Designing a minibinder against SecB

How can a small helical protein grip a surface that is partly oily and partly polar? The site on SecB, a protein-export chaperone from Vibrionaceae, combines hydrophobic helix faces, a strand edge and scattered charges. A binder must cover the nonpolar parts without stranding polar groups away from water.

Target sequence: MNLQLVSTKVEKLNLTQSEPLDIEENDLSFKFGNAYSNESPDTFQVIFEMSLLLTEDSNAQNAQLDVEYVALFKASEEIDDDFKVSPFPQVNAPAIAYPFLRAFLGTFLLNAGYEPVMLPSVNFQALYKESK

Starting binder, 75 residues: SRVREYYEILLQLIQEMIQVGLPDDDTMAKFAQLLDEMVEAIEAAYRSPDDEEKQEELYSEIERLIEQLEKMLSS

The structures and binding effects described here are computed predictions, and none has been measured. Each variant is built on the best design so far, the incumbent, and compared with it. Numbered positions always belong to the binder, while names such as F100 belong to the target.

1. Problem: What follows from G to A at position 21, A to G at 29, D to E at 36 and E to P at 43? The glycine grazes Q4, the alanine grazes I96, the aspartate touches P99 and pairs with R102, and the glutamate lies against M118. Solution: Predicted binding is about the same, so the incumbent stays. Position 21 now rests on Q4 and 29 loses contact, while 36 keeps its salt bridge and adds a hydrogen bond to S121. Gains and losses may cancel.

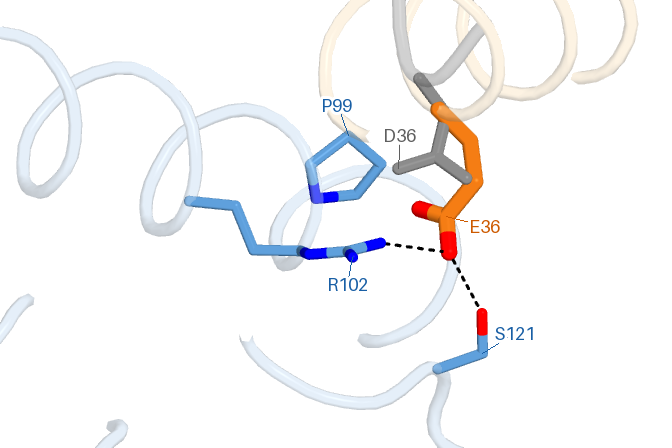
D to E at position 36 beside P99, R102 and S121, with the old side chain gray, the new one orange and target residues blue. Dashes in these pictures mark polar contacts in a single prediction; the description keeps to bonds found in a majority of the models.

2. Problem: Proline 23 in the binder's loop skims N2, and glutamate 40 contacts R102 and M118. What about P to T at position 23 with E to D at 40? Solution: Predicted binding is stronger, and both are carried forward. Threonine settles against Q4, while aspartate gives up M118 but keeps the R102 salt bridge. Replacing proline may let the loop fit better, though neither substitution is tested alone.

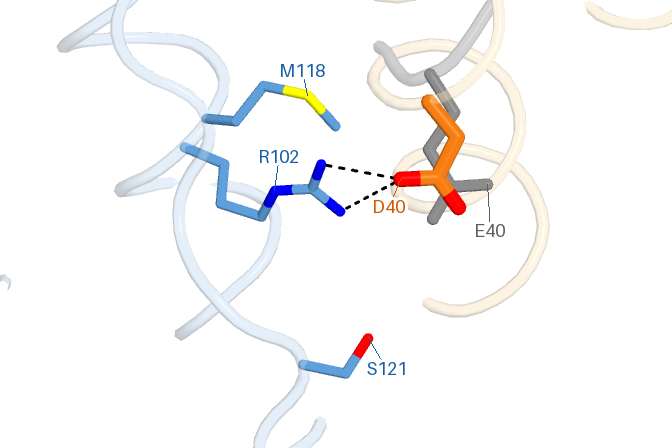
E to D at position 40, with target R102, M118 and S121.

3. Problem: Valine 3 hardly reaches L110. How does V to Y at position 3 fare? Solution: The variant is dropped, as predicted binding is weaker. Tyrosine makes no more of L110 than valine does, and the contacts do not explain the loss.

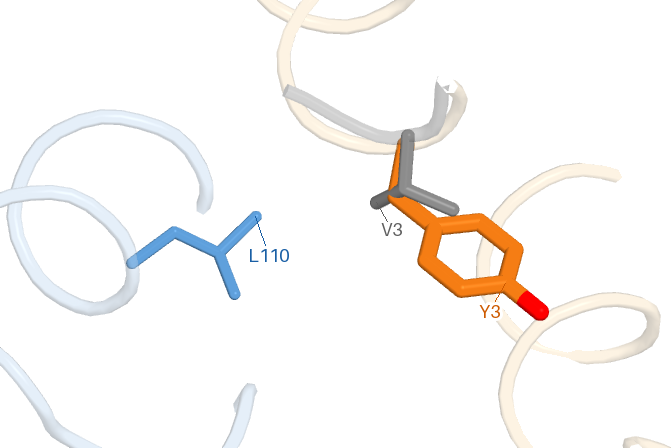
V to Y at position 3, with target L110.

4. Problem: Consider Y to H at position 7, I to H at 18, L to E at 22 and E to D at 43. The old residues respectively cover G106, T107 and L110; touch L5 and S7; brush L3 and Q4; and contact R102 and M118. What happens? Solution: Predicted binding is weaker, and the incumbent stands. The histidines form hydrogen bonds to T107 and T8, but position 43 loses its salt bridge to R102. The new bonds may not repay the cost of burying polar groups.

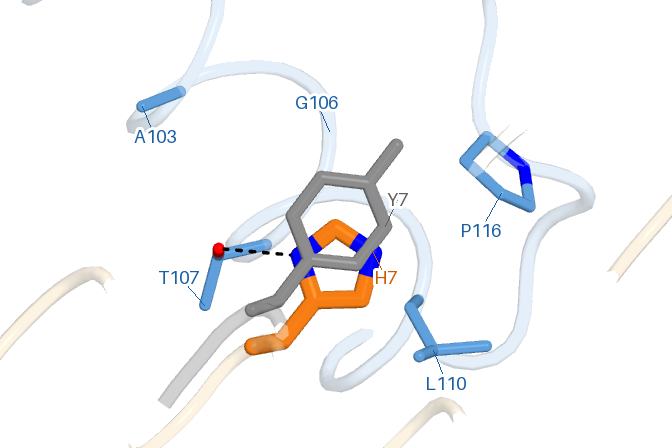
Y to H at position 7, with target A103, G106, T107, L110 and P116.

5. Problem: Leucine 11 sits on A103 and T107. What does L to S at position 11 do? Solution: Predicted binding barely changes, and leucine stays. Serine only grazes T107, which suggests that leucine's contacts contribute little here.

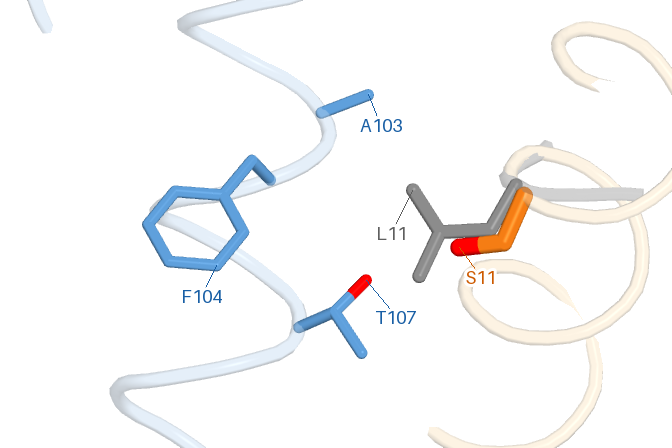
L to S at position 11, with target A103, F104 and T107.

6. Problem: Aspartate 25 hydrogen-bonds to the backbone of L3. What comes of D to I at position 25? Solution: This variant becomes the incumbent, with stronger predicted binding. Isoleucine nestles against L3, F88 and N92, while the backbone at position 23 now hydrogen-bonds to that of L3. A hydrophobic side chain probably suits this largely nonpolar corner better than a charge, and L3 still has a partner.

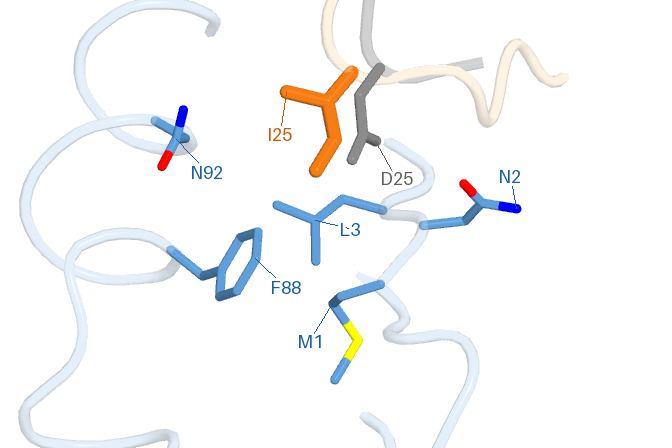
D to I at position 25, with target M1, N2, L3, F88 and N92.

7. Problem: Take R to N at position 4, M to K at 17, T to I at 23 and R to L at 47. Originally, position 4 contacts L110 and N111, 17 touches F100, 23 meets N2, L3 and Q4, and 47 bonds to E115 and P116. Which way does the prediction move? Solution: Predicted binding is weaker, so none is kept. Asparagine misses N111, lysine leaves F100, isoleucine retains only the backbone bond to L3, and leucine trades its polar bonds for contact with M118. Any of these losses could contribute.

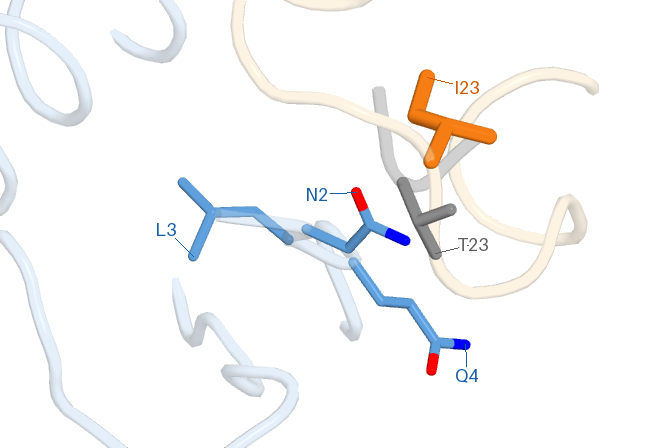
T to I at position 23, with target N2, L3 and Q4.

8. Problem: Tyrosine 7 covers G106, T107, L110 and P116, and alanine 32 touches I96 and P99. What of Y to F at position 7 with A to S at 32? Solution: Predicted binding holds level, and the incumbent remains. Phenylalanine keeps those contacts and adds M118, suggesting that the ring matters more than the hydroxyl. Serine gains a hydrogen bond to the I96 backbone, while positions 43 and 47 each lose a polar bond.

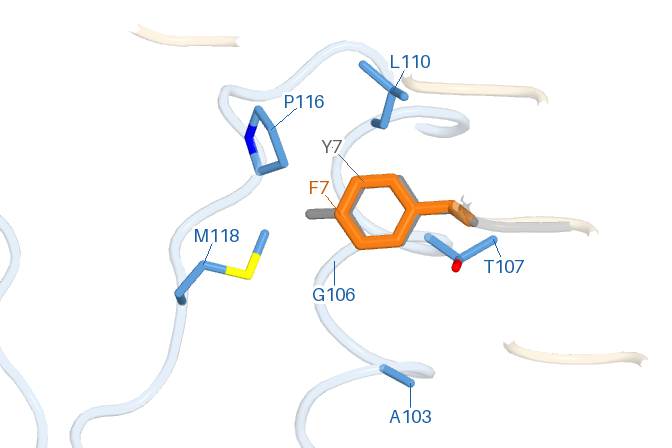
Y to F at position 7, with target A103, G106, T107, L110, P116 and M118.

9. Problem: Aspartates 36 and 40 both form salt bridges with R102. What is the effect of D to S at position 36 with D to K at 40? Solution: Weaker predicted binding rules this variant out. Both bridges vanish, and lysine brings a positive charge near the arginine. R102 appears to want an acidic partner, although the two effects cannot be separated.

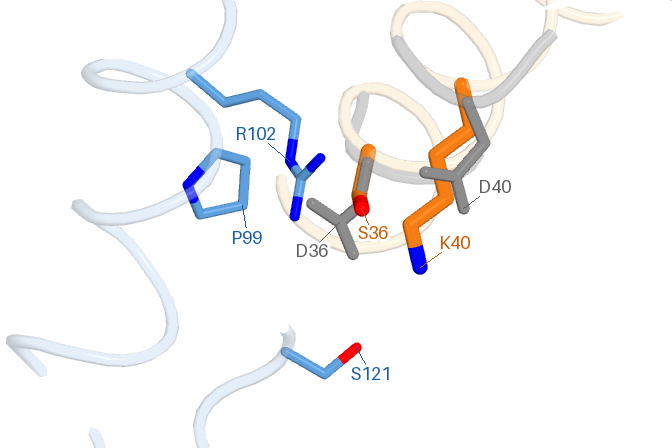
D to S at position 36 and D to K at 40, with target P99, R102 and S121.

10. Problem: Isoleucine 14 leans on F100. Does I to M at position 14 matter? Solution: Predicted binding is stronger, and methionine is adopted. It touches both F100 and A103, while position 18 gains contact with F100 and 17 loses it. The longer, unbranched chain probably fits this hydrophobic patch more closely.

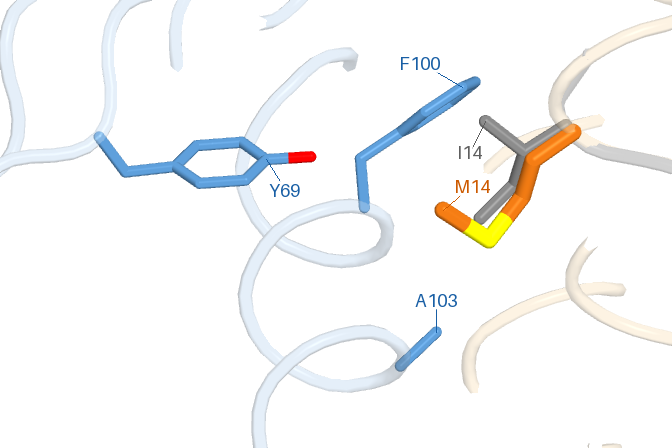
I to M at position 14, with target Y69, F100 and A103.

11. Problem: Leucine 11 now touches T107, and alanine 29 skims I96. What results from L to Y at position 11 with A to E at 29? Solution: The incumbent survives, since predicted binding is much the same. Tyrosine finds no lasting contact, whereas glutamate lies against I96 and hydrogen-bonds to N92. One may offset the other, or both may matter little.

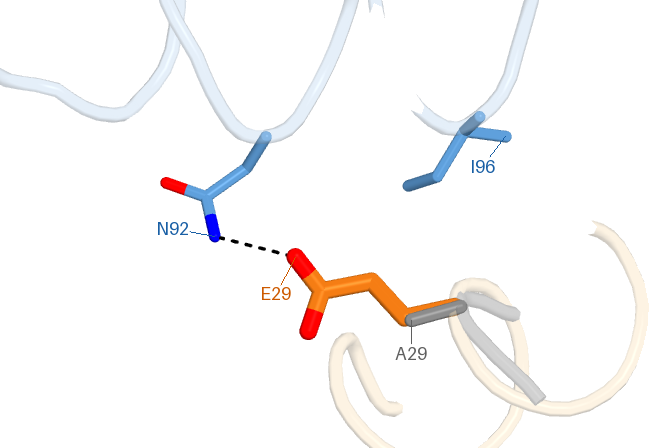
A to E at position 29, with target N92 and I96.

12. Problem: Next come Y to F at position 7, L to M at 11, M to Q at 28 and A to L at 29. The tyrosine covers G106, T107 and L110, the leucine touches T107, the methionine lies on L3 and I96, and the alanine grazes I96. How does the set fare? Solution: Predicted binding is stronger, and all four carry forward. Phenylalanine adds P116, methionine 11 reaches F104, and leucine 29 covers A95 and I96. Glutamine keeps I96 and hydrogen-bonds to the backbones of L3 and L5. Its amide plausibly suits the strand edge, but no single substitution can claim the gain.

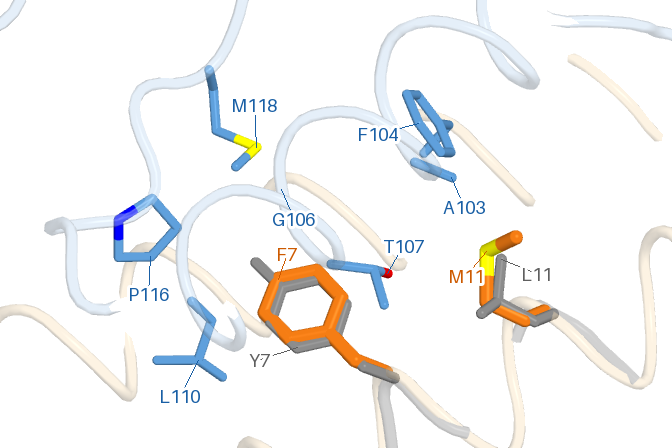
Y to F at position 7 and L to M at 11, with target A103, F104, G106, T107, L110, P116 and M118.

13. Problem: Alanine 32 still rests on I96 and P99. What does A to S at position 32 do alone? Solution: Predicted binding is essentially unchanged, so alanine stays. Serine again bonds to the I96 backbone, while position 35 loses contact with P99. The bond may only replace one that the hydroxyl would make with water.

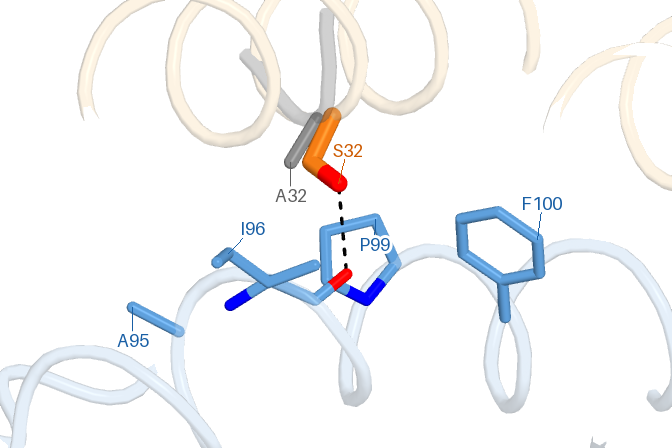
A to S at position 32, with target A95, I96, P99 and F100.

14. Problem: Isoleucine 18 contacts L5, S7 and F100, and leucine 29 covers A95 and I96. What about I to S at position 18 with L to Y at 29? Solution: Predicted binding is far weaker, and both are discarded. Serine scarcely reaches L5 and V6, tyrosine keeps only A95, and position 23 loses its backbone bond to L3. Lost hydrophobic packing and a displaced loop are likely causes, though either substitution could be responsible.

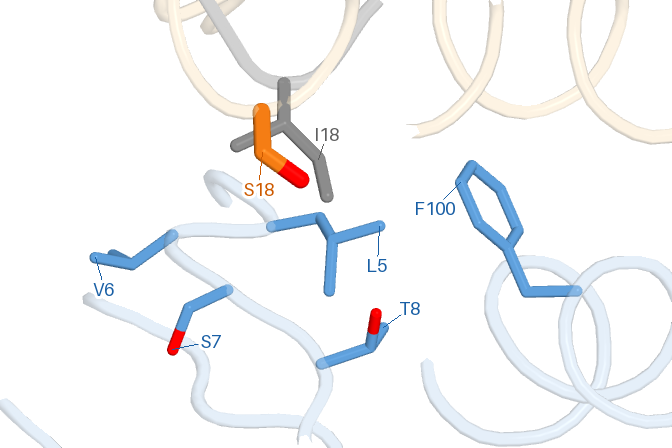
I to S at position 18, with target L5, V6, S7, T8 and F100.

15. Problem: Arginine 4 touches L110 and hydrogen-bonds to N111, while leucine 35 meets P99 and F100. What follows from R to M at position 4 with L to T at 35? Solution: Predicted binding is comparable, leaving the incumbent in place. Methionine keeps only L110, and threonine only P99. The N111 bond seems dispensable, and position 31 may compensate by taking up contact with F100.

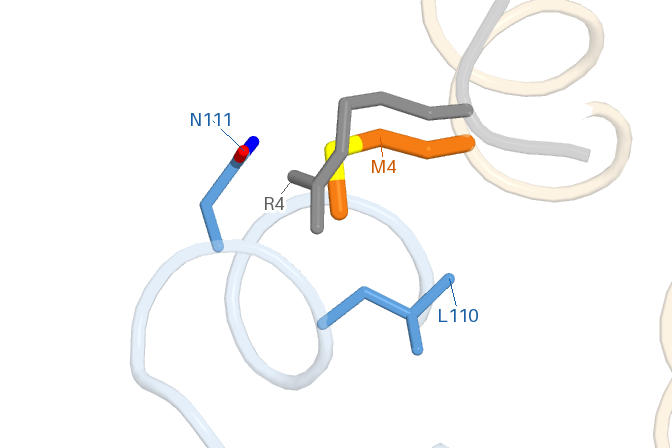
R to M at position 4, with target L110 and N111.

16. Problem: Glutamate 43 lies against M118. How does E to Y at position 43 compare? Solution: With predicted binding about level, glutamate is retained. Tyrosine spreads across P116, V117 and M118 and bonds to the V117 backbone, while position 39 loses M118. Extra contact with this target loop apparently earns little.

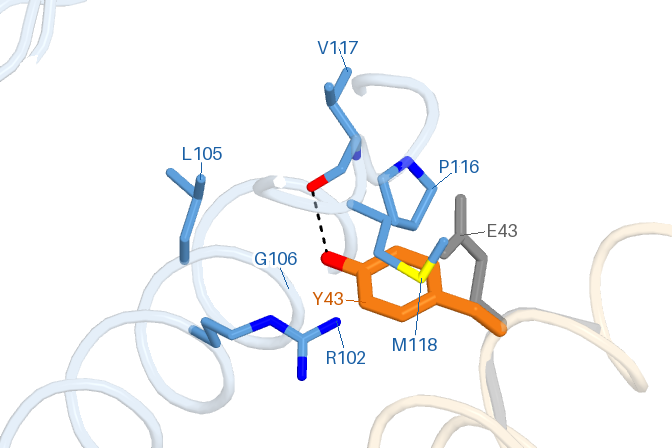
E to Y at position 43, with target R102, L105, G106, P116, V117 and M118.

17. Problem: Arginine 4 still contacts L110 and N111. What does R to K at position 4 change? Solution: Predicted binding hardly moves, and arginine stays. Lysine reproduces both contacts, as befits another long, positively charged side chain.

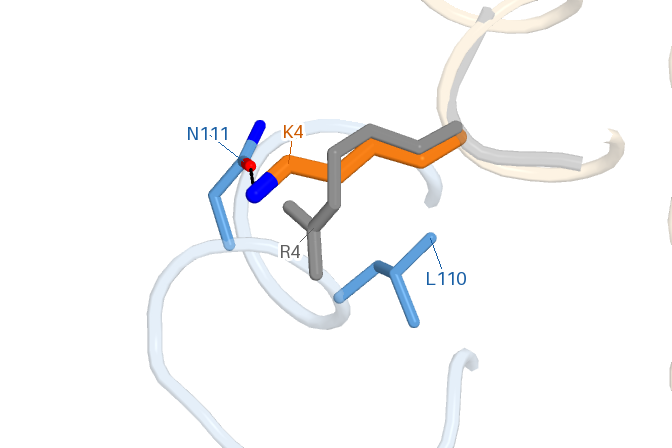
R to K at position 4, with target L110 and N111.

18. Problem: Threonine 23 touches N2 and shares a backbone hydrogen bond with L3. What happens with T to V at position 23? Solution: Predicted binding is similar, so threonine remains. Valine, nearly the same shape, keeps both interactions and adds Q4. The hydroxyl appears unnecessary.

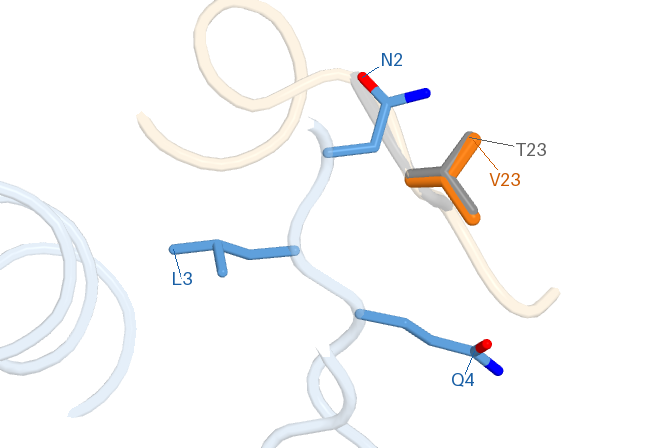
T to V at position 23, with target N2, L3 and Q4.

The best design overall is variant 12, which also inherits the substitutions of variants 2, 6 and 10. Its predicted binding is far stronger than the starting design's, and its interface is modelled with confidence.

Final binder: SRVREYFEILMQLMQEMIQVGLTDIDTQLKFAQLLDEMVDAIEAAYRSPDDEEKQEELYSEIERLIEQLEKMLSS

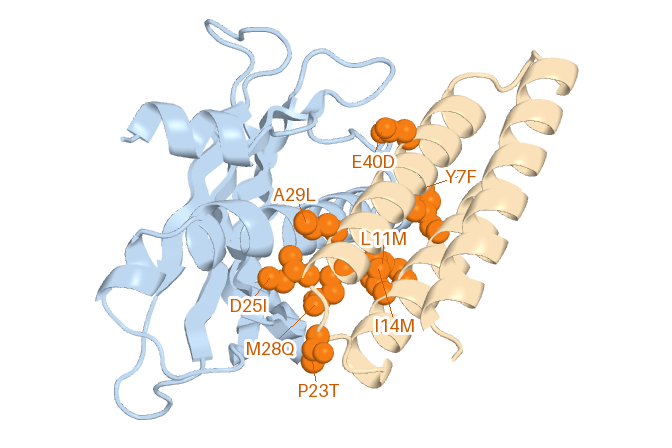
The final complex, with the target pale blue, the binder pale orange and side chains that differ from the start as orange spheres.

What, then, does this target want? The predictions favor hydrophobic side chains along its helices: methionine at position 14 over F100 and A103, and isoleucine at 25 beside L3 and F88, each supported by a single substitution. Grouped substitutions suggest keeping an aromatic ring at 7, isoleucine at 18 and leucine at 29. At the strand edge, the favored design satisfies the target's backbone with glutamine 28 and the main chain of position 23, and it meets R102 with acids at 36 and 40.

Positions 4, 11, 32 and 43 tolerate some variety, and an added hydrogen bond does not by itself ensure stronger predicted binding. The predictions argue against tyrosine at 3 and, less directly, against removing both acids beside R102 or putting polar residues at 17 and 18.